Mutating a minibinder against a bacterial peptidase M15A domain protein

The starting design is a helical minibinder of 66 residues that rests its first and third helices against the target, a bacterial Peptidase M15A C-terminal domain-containing protein. All structures and binding effects described here are computed, not measured.

Target sequence: MPSYFHIAELVPPSIYERFGDQRSWNFVNRRAYKNLVKIRQYVGKPFIINNYRDGGQREWSGFRTPESPYFSPTSQHSIANAYDIICSGLTPHELQEVVQTHYAKFNIGGVELAPTWTHIDWRFNPNGELTVFHLT

Starting design: DKEEERRDSKHYLSVIKNLLKETPLSEESLKVIRETVKQAGKMGGYPAAMLILSAVASQILKDDKQ

Computed backbone of the complex, before any changes:
């Protein structure tokens, strides 16, 4: 089946190397991934998450395990519920505006307004409002 | 959806069980996983299952190195 994302974009190198193309999908949140695909389709432009298989520096933009320097038990990445996205053809600000406008359509619960990427996550918000974070 | 979340947590608990069954882990790694289960139990549901899965994966990787 064609897909918008290779599994190596969604998991760190250590997971991909240990478990391979098929079993690494066990570390992907099915509900979050379904909605990631929906917003990718809506935007109609390529998303980059991890890029280490292409020689890039991004290894922790999807699922994170405890050996990550960015790991926290309270991070949405640590429960496979977040992605840090670079969109080809949109600025970070443009993608962040799409998210802030359309978050309910994609069940998005959180967005970080980072200067060079866009973090989205599927956190639960009791009030139904989008949680907006500014990177510090 | 609560029902979808329940199905997801059951799925990832099954993944955890299968990984532990097929992959012998050191006693040290099992201690880390047991402690993670204790702490994650305070969260419940899917978040707990994924934190446990993350810890299991991390300990598998650690034991593979020796």
């Amino acid at each position: 089946m064609p897909s918008y994302f290779h599994i190596a974009e969604l998991v760190p190198p250590s997971i991909y190397e240990r478990f391979g193309d098929q079993r690494s999908w066990n570390f992907v949140n099915r509900r979050a991934y379904k909605n990631l695909v929906k917003i990718r389709q809506y935007v109609g432009k390529p998303f980059i998450i991890n890029n280490y298989r292409d020689g890039g520096q991004r290894e922790w933009s999807g699922f994170r395990t405890p050996e990550s320097p960015y790991f926290s038990p309270t991070s949405q990445h640590s429960i496979a519920n977040a992605y840090d996205i670079i969109c080809s053809g949109l600025t970070p600000h443009e993608l962040q505006e799409v998210v802030q406008t359309h978050y309910a359509k994609f069940n998005i619960g959180g967005v970080e307004l980072a200067p060079t990427w866009t973090h989205i996550d599927w956190r639960f918000n009791p009030n139904g409002e989008l949680t907006v974070f500014h990177l510090t | 959806d609560k029902e979808e979340e329940r199905r997801d947590s059951k799925h990832y608990l099954s993944v955890i069980k299968n990984l532990l069954k097929e992959t012998p882990l050191s006693e040290e790694s099992l201690k880390v996983i047991r402690e993670t289960v204790k702490q994650a139990g305070k969260m419940g549901g899917y978040p707990a299952a994924m934190l446990i899965l993350s810890a299991v994966a991390s300990q598998i990787l650690k034991d593979d190195k020796q």

Helix 1 runs past target F19, R23, N26, R30 and R31, a largely basic stretch. Helix 3 covers the hydrophobic target residues F27, F63 and I79 and ends beside target R18. Each mutant is made from, and compared with, the parent sequence, meaning the best design so far. Mutations are always in the binder.

What does M50R do, given that the methionine lies against target I79?

Prediction: Binding is expected to stay about the same. The arginine hydrogen-bonds to the backbone of target F27 and I79, but binder Y46 and P47 lose touch with I79, which may cancel the gain.

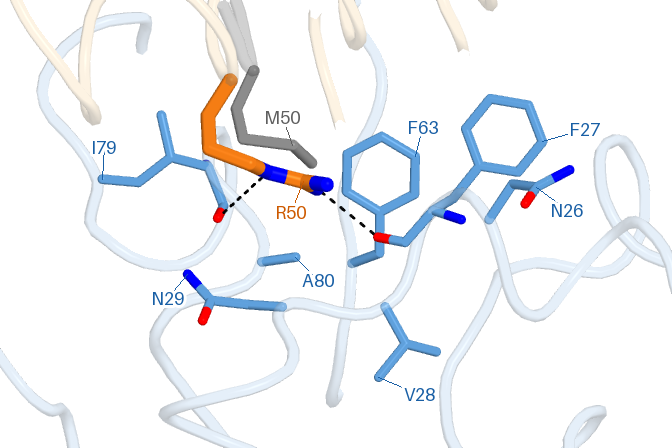
M50R near target F27 and I79, with the old side chain gray, the new one orange and target residues blue. These views use one predicted model apiece and draw its polar contacts as dashes; the description keeps to bonds found in a majority of the models.

In helix 3, Y46 hydrogen-bonds to target N29 and the I79 backbone, while L51 touches target P73, S78 and I79. What follows from Y46E/L51Y?

Prediction: The pair is predicted to be harmless, but no help. E46 only grazes target N29 and Y51 still meets target I79, suggesting that the original tyrosine's bonds are dispensable.

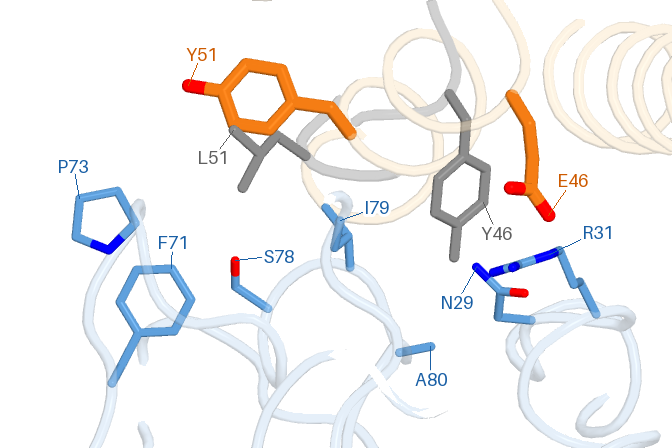
Y46E/L51Y with target N29, P73 and I79.

How does E5R/I60P fare, when E5 only brushes target R31 and I60 skims target R18 and F19?

Prediction: It is predicted to impair binding severely. R5 puts a positive charge near target R31, and binder S58 and L61 lose contacts, plausibly because proline distorts helix 3. Either mutation could be responsible.

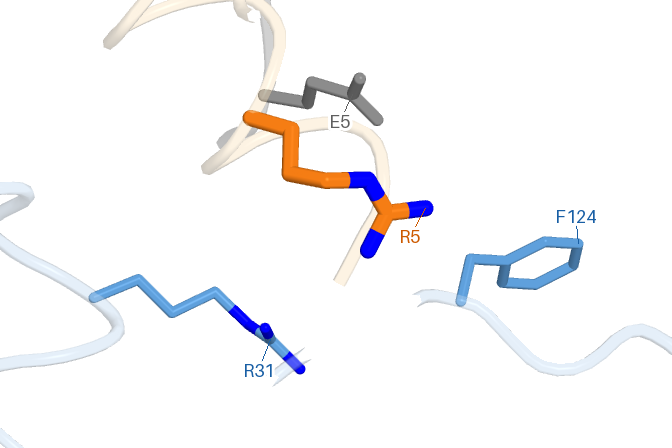
E5R beside target R31.

Y12 hydrogen-bonds to the backbone of target V28 and R30, and D64 forms a salt bridge with target R18. What about Y12F/D64M?

Prediction: This mutant is predicted to be very harmful, and it cannot be placed reliably on the target. Losing the hydroxyl, the negative charge or both may be the cause.

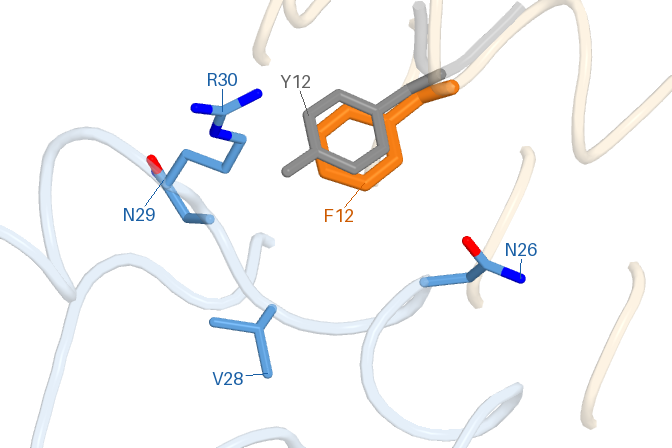
Y12F with target V28 and R30.

What happens when Y46S removes the ring lying against target N29 and I79?

Prediction: The mutation is predicted to improve binding and enters the parent sequence. Serine makes no lasting target contact, but binder E4 trades target R31 for a salt bridge to K34, D8 reaches target R30, and L19 meets target F27. Although some other contacts lapse, less bulk may let the binder settle better.

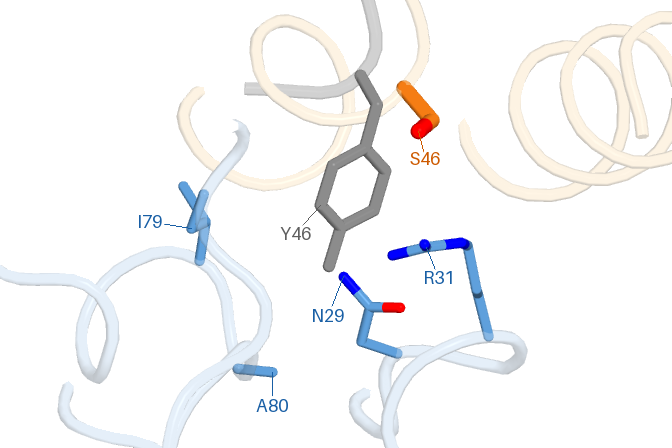
Y46S near target N29 and I79.

With S46 free of the target and L51 touching target I79, what does S46V/L51R bring?

Prediction: Together they are predicted to be helpful, and both are carried forward. V46 grazes target N29, R51 lies along target P73 and I79, and binder Y12 regains a bond to target V28 that had lapsed. Arginine's long reach may suit this patch, though its share of the gain is unknown.

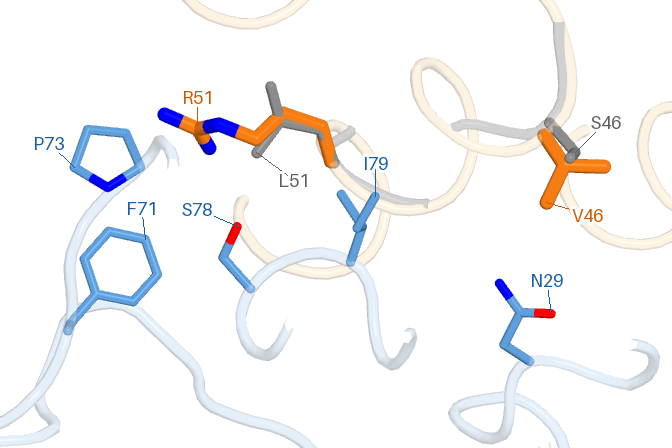
S46V/L51R with target N29, P73 and I79.

In helix 1, H11 leans on target R30 and hydrogen-bonds to it. Does H11D make a difference?

Prediction: Modelled binding hardly changes. Binder D11 and D8 both form salt bridges with target R30, perhaps merely replacing what histidine supplied.

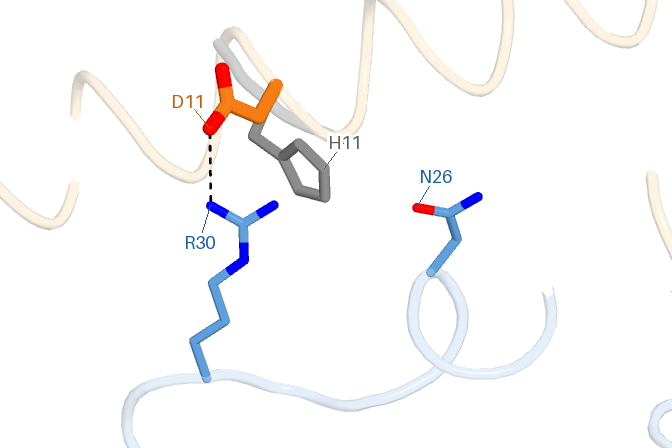
H11D beside target R30.

S54, in helix 3, touches target F63 and hydrogen-bonds to the backbone of target R64. What is the effect of S54N?

Prediction: Asparagine is predicted to improve binding, so the parent sequence takes it on. It keeps those contacts and adds a hydrogen bond to the backbone of target S78. The longer amide seems able to span a gap that serine cannot.

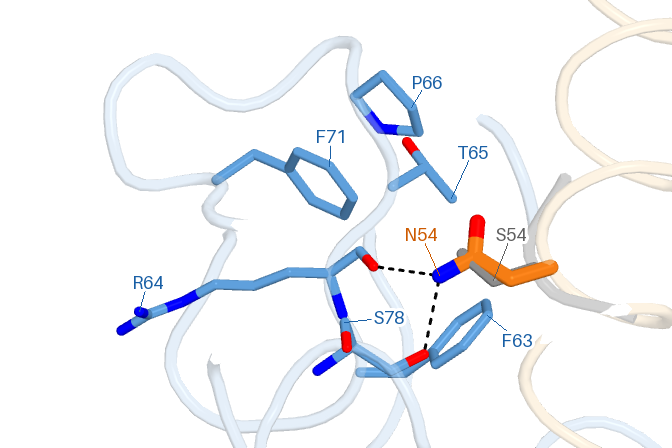
S54N among target F63, R64 and S78.

L61 rests on target S14 and R18, and D64 pairs with that same arginine. How does L61Q/D64E compare?

Prediction: It is predicted to impair binding greatly. The binder shifts position, and neither new residue holds a target contact. The end of helix 3 has probably lost an anchor.

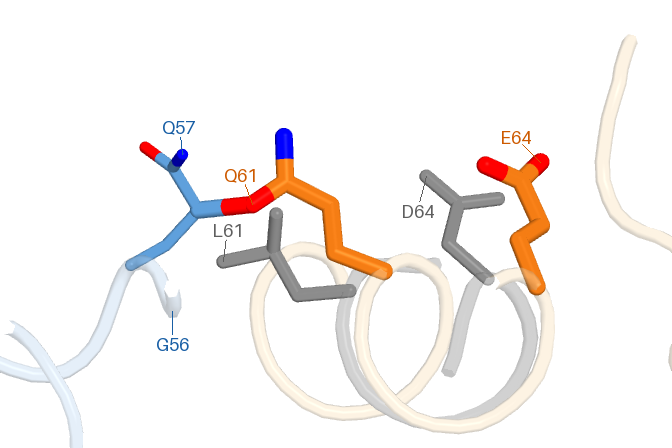
L61Q/D64E near target G56 and Q57, with the old binder overlaid on the new pose.

What comes of M50R/N54E, where M50 touches target F27 and I79, and N54 bonds to the backbone of target R64 and S78?

Prediction: The combination is predicted to be very harmful, leaving no dependable bound arrangement. M50R alone is neutral in the starting design, so suspicion falls on glutamate, which cannot donate hydrogen bonds as serine and asparagine do. A joint effect is also possible.

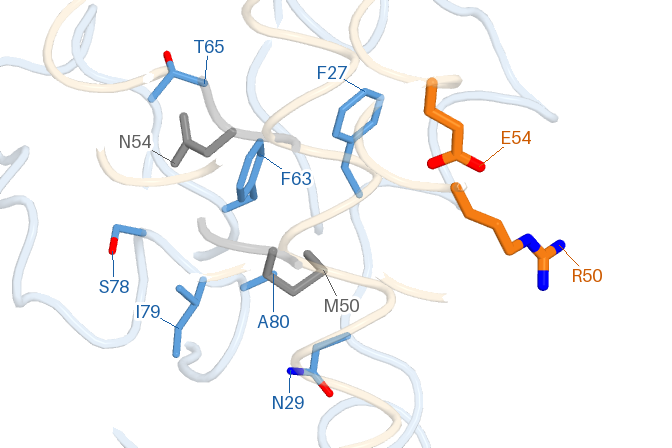
M50R/N54E overlaid on the earlier pose, near target F27, F63 and I79.

R51 now hydrogen-bonds to the backbone of target P73. What does R51W do?

Prediction: Tryptophan is predicted to be harmless, without bettering the parent sequence. It spreads over target F71, P73, S78 and I79, which may make up for the lost bond.

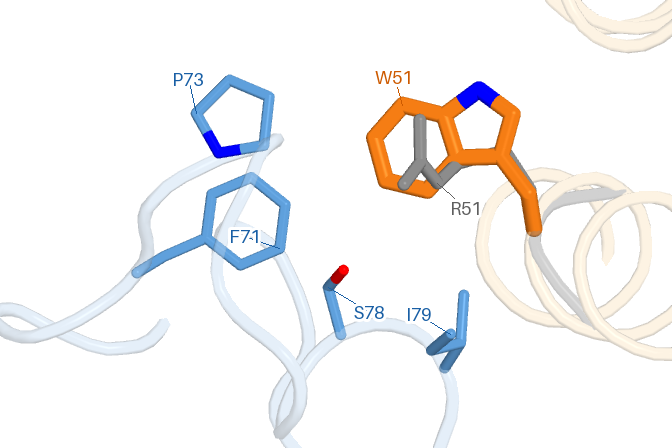
R51W with target F71, P73, S78 and I79.

D8 sits against target R30. What if D8N turns its acid into an amide?

Prediction: This is predicted to impair binding sharply. N8 still touches target R30, so the contacts do not explain the drop. Weaker attraction to this basic region is one possibility.

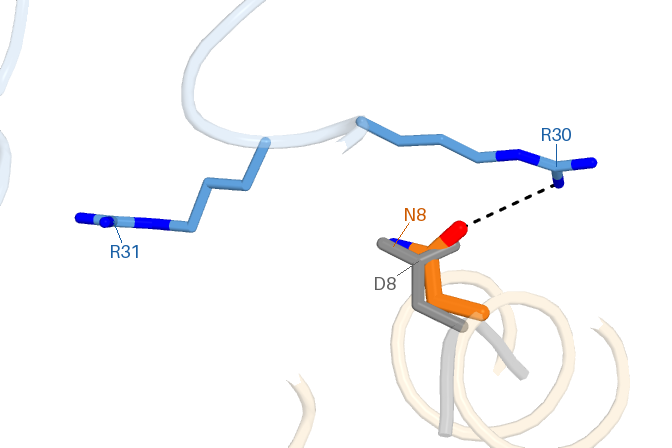
D8N beside target R30 and R31.

And D8E/E22Y, which lengthens the acid touching target R30 and replaces the one paired with target R23?

Prediction: The net effect on binding is predicted to be negligible. E8 forms a salt bridge with target R30 and binder K65 with target E67, while Y22 has no stable partner and binder E4 loses its bridge. Gains and losses may balance.

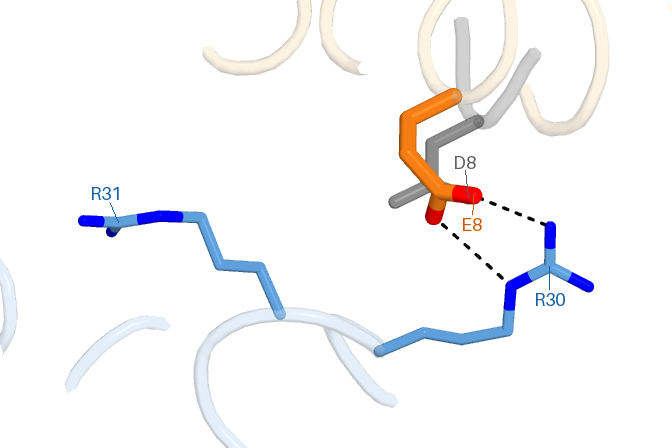
D8E beside target R30 and R31.

D64 has a salt bridge to target R18. How does D64S fare?

Prediction: The mutation is predicted to be harmless, though no improvement. Serine makes no lasting contact, so the bridge appears to contribute little.

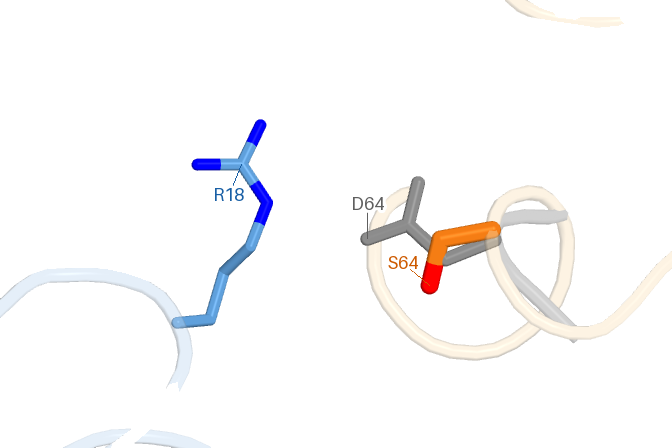
D64S near target R18.

What about L61N, at the leucine lying on target S14 and R18?

Prediction: It is predicted to be highly harmful, and the binder's placement becomes uncertain. A short polar side chain probably cannot replace leucine's hydrophobic packing. Since D64S is tolerated, L61Q also looks the likelier culprit in L61Q/D64E.

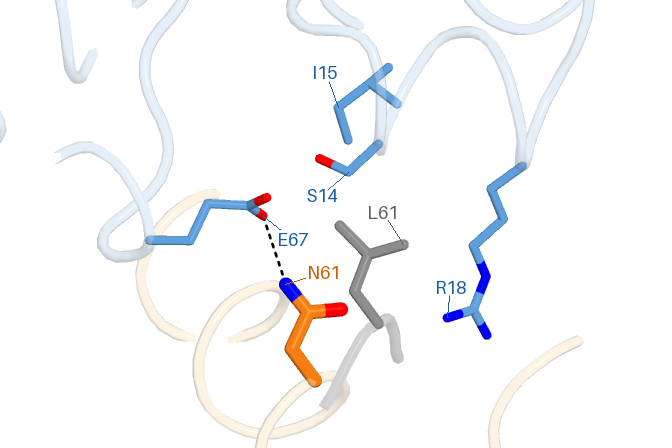
L61N with target S14, I15 and R18.

E4 pairs with target K34, and A57 sits against target F27. What follows from E4R/A57K?

Prediction: These mutations are predicted to impair binding heavily, and no trustworthy complex emerges. Lysine may be too large for alanine's place, and arginine may repel target K34, but the effects cannot be separated.

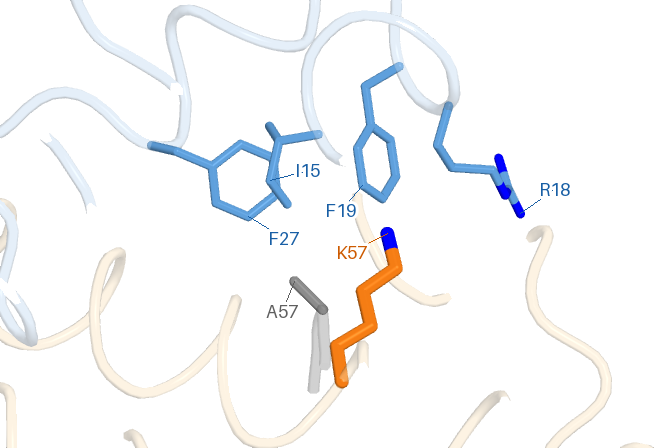
A57K overlaid on the earlier pose, near target R18, F19 and F27.

V15, in helix 1, touches target N26. Does V15M change anything?

Prediction: Methionine is predicted to be harmful. It still meets target N26, but binder L19 loses target F19, perhaps because the longer side chain nudges the helix away.

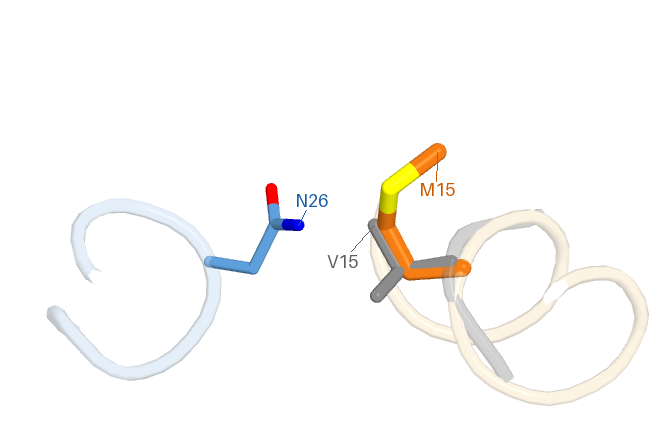
V15M beside target N26.

What happens when E4Q neutralizes the glutamate paired with target K34?

Prediction: Computed binding stays level. Glutamine finds no regular partner, suggesting that this peripheral salt bridge is optional.

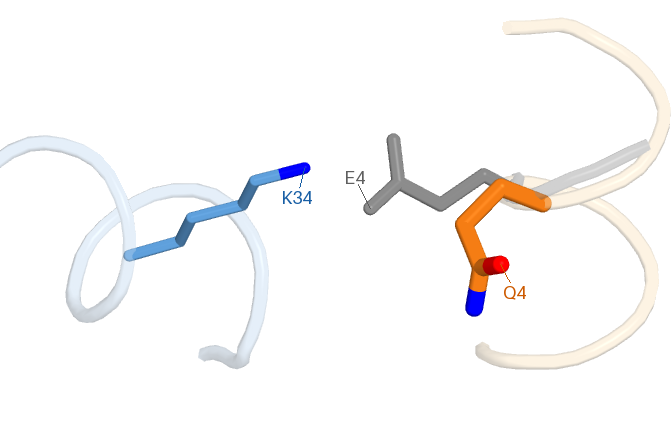
E4Q near target K34.

K65, at the end of helix 3, makes only glancing contact with target E67. What does K65A do?

Prediction: It is predicted to be neutral. Alanine stays clear of the target, and there seems to be little to lose here.

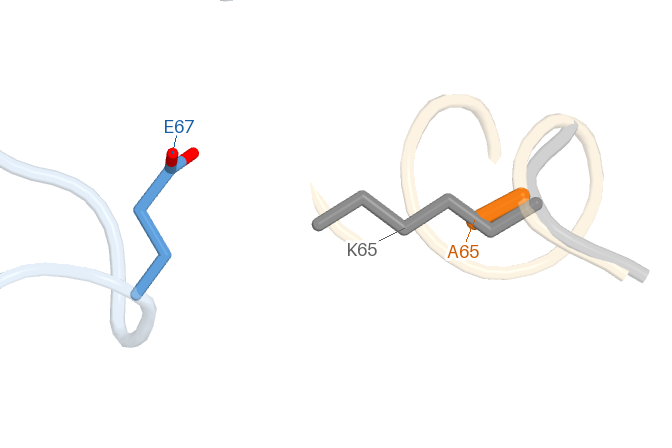
K65A near target E67.

The best design overall carries Y46V/L51R/S54N. It is predicted to bind far better than the starting design, and its interface is modelled with confidence.

Final design: DKEEERRDSKHYLSVIKNLLKETPLSEESLKVIRETVKQAGKMGGVPAAMRILNAVASQILKDDKQ

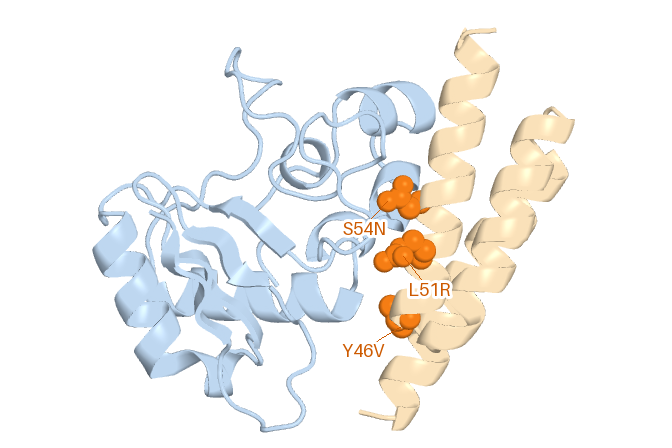
The final complex, with the target pale blue, the binder pale orange and the side chains of Y46V/L51R/S54N as orange spheres.

What, then, does this target want from a binder? On helix 3, the predictions favor asparagine at 54, bonding to the backbone of target R64 and S78, and hydrophobic leucine at 61, against target S14 and R18. They prefer a small residue to tyrosine at 46, and accept arginine or tryptophan at 51, beside target P73. Binder M50, L53 and A57 give target F27 a nonpolar cover.

On helix 1, they favor an acid at 8, facing target R30, and compact valine at 15. Binder Y12 is probably worth keeping for its bonds to the target backbone, though it is changed only in a pair. The salt bridges from binder positions 4 and 64 appear optional.

The predictions argue against asparagine at binder position 8, methionine at 15 and a polar residue at 61. Less certainly, because each comes with a second mutation, they also discourage glutamate at 54, lysine at 57, proline at 60, and arginine at 4 or 5 beside the target's basic patch.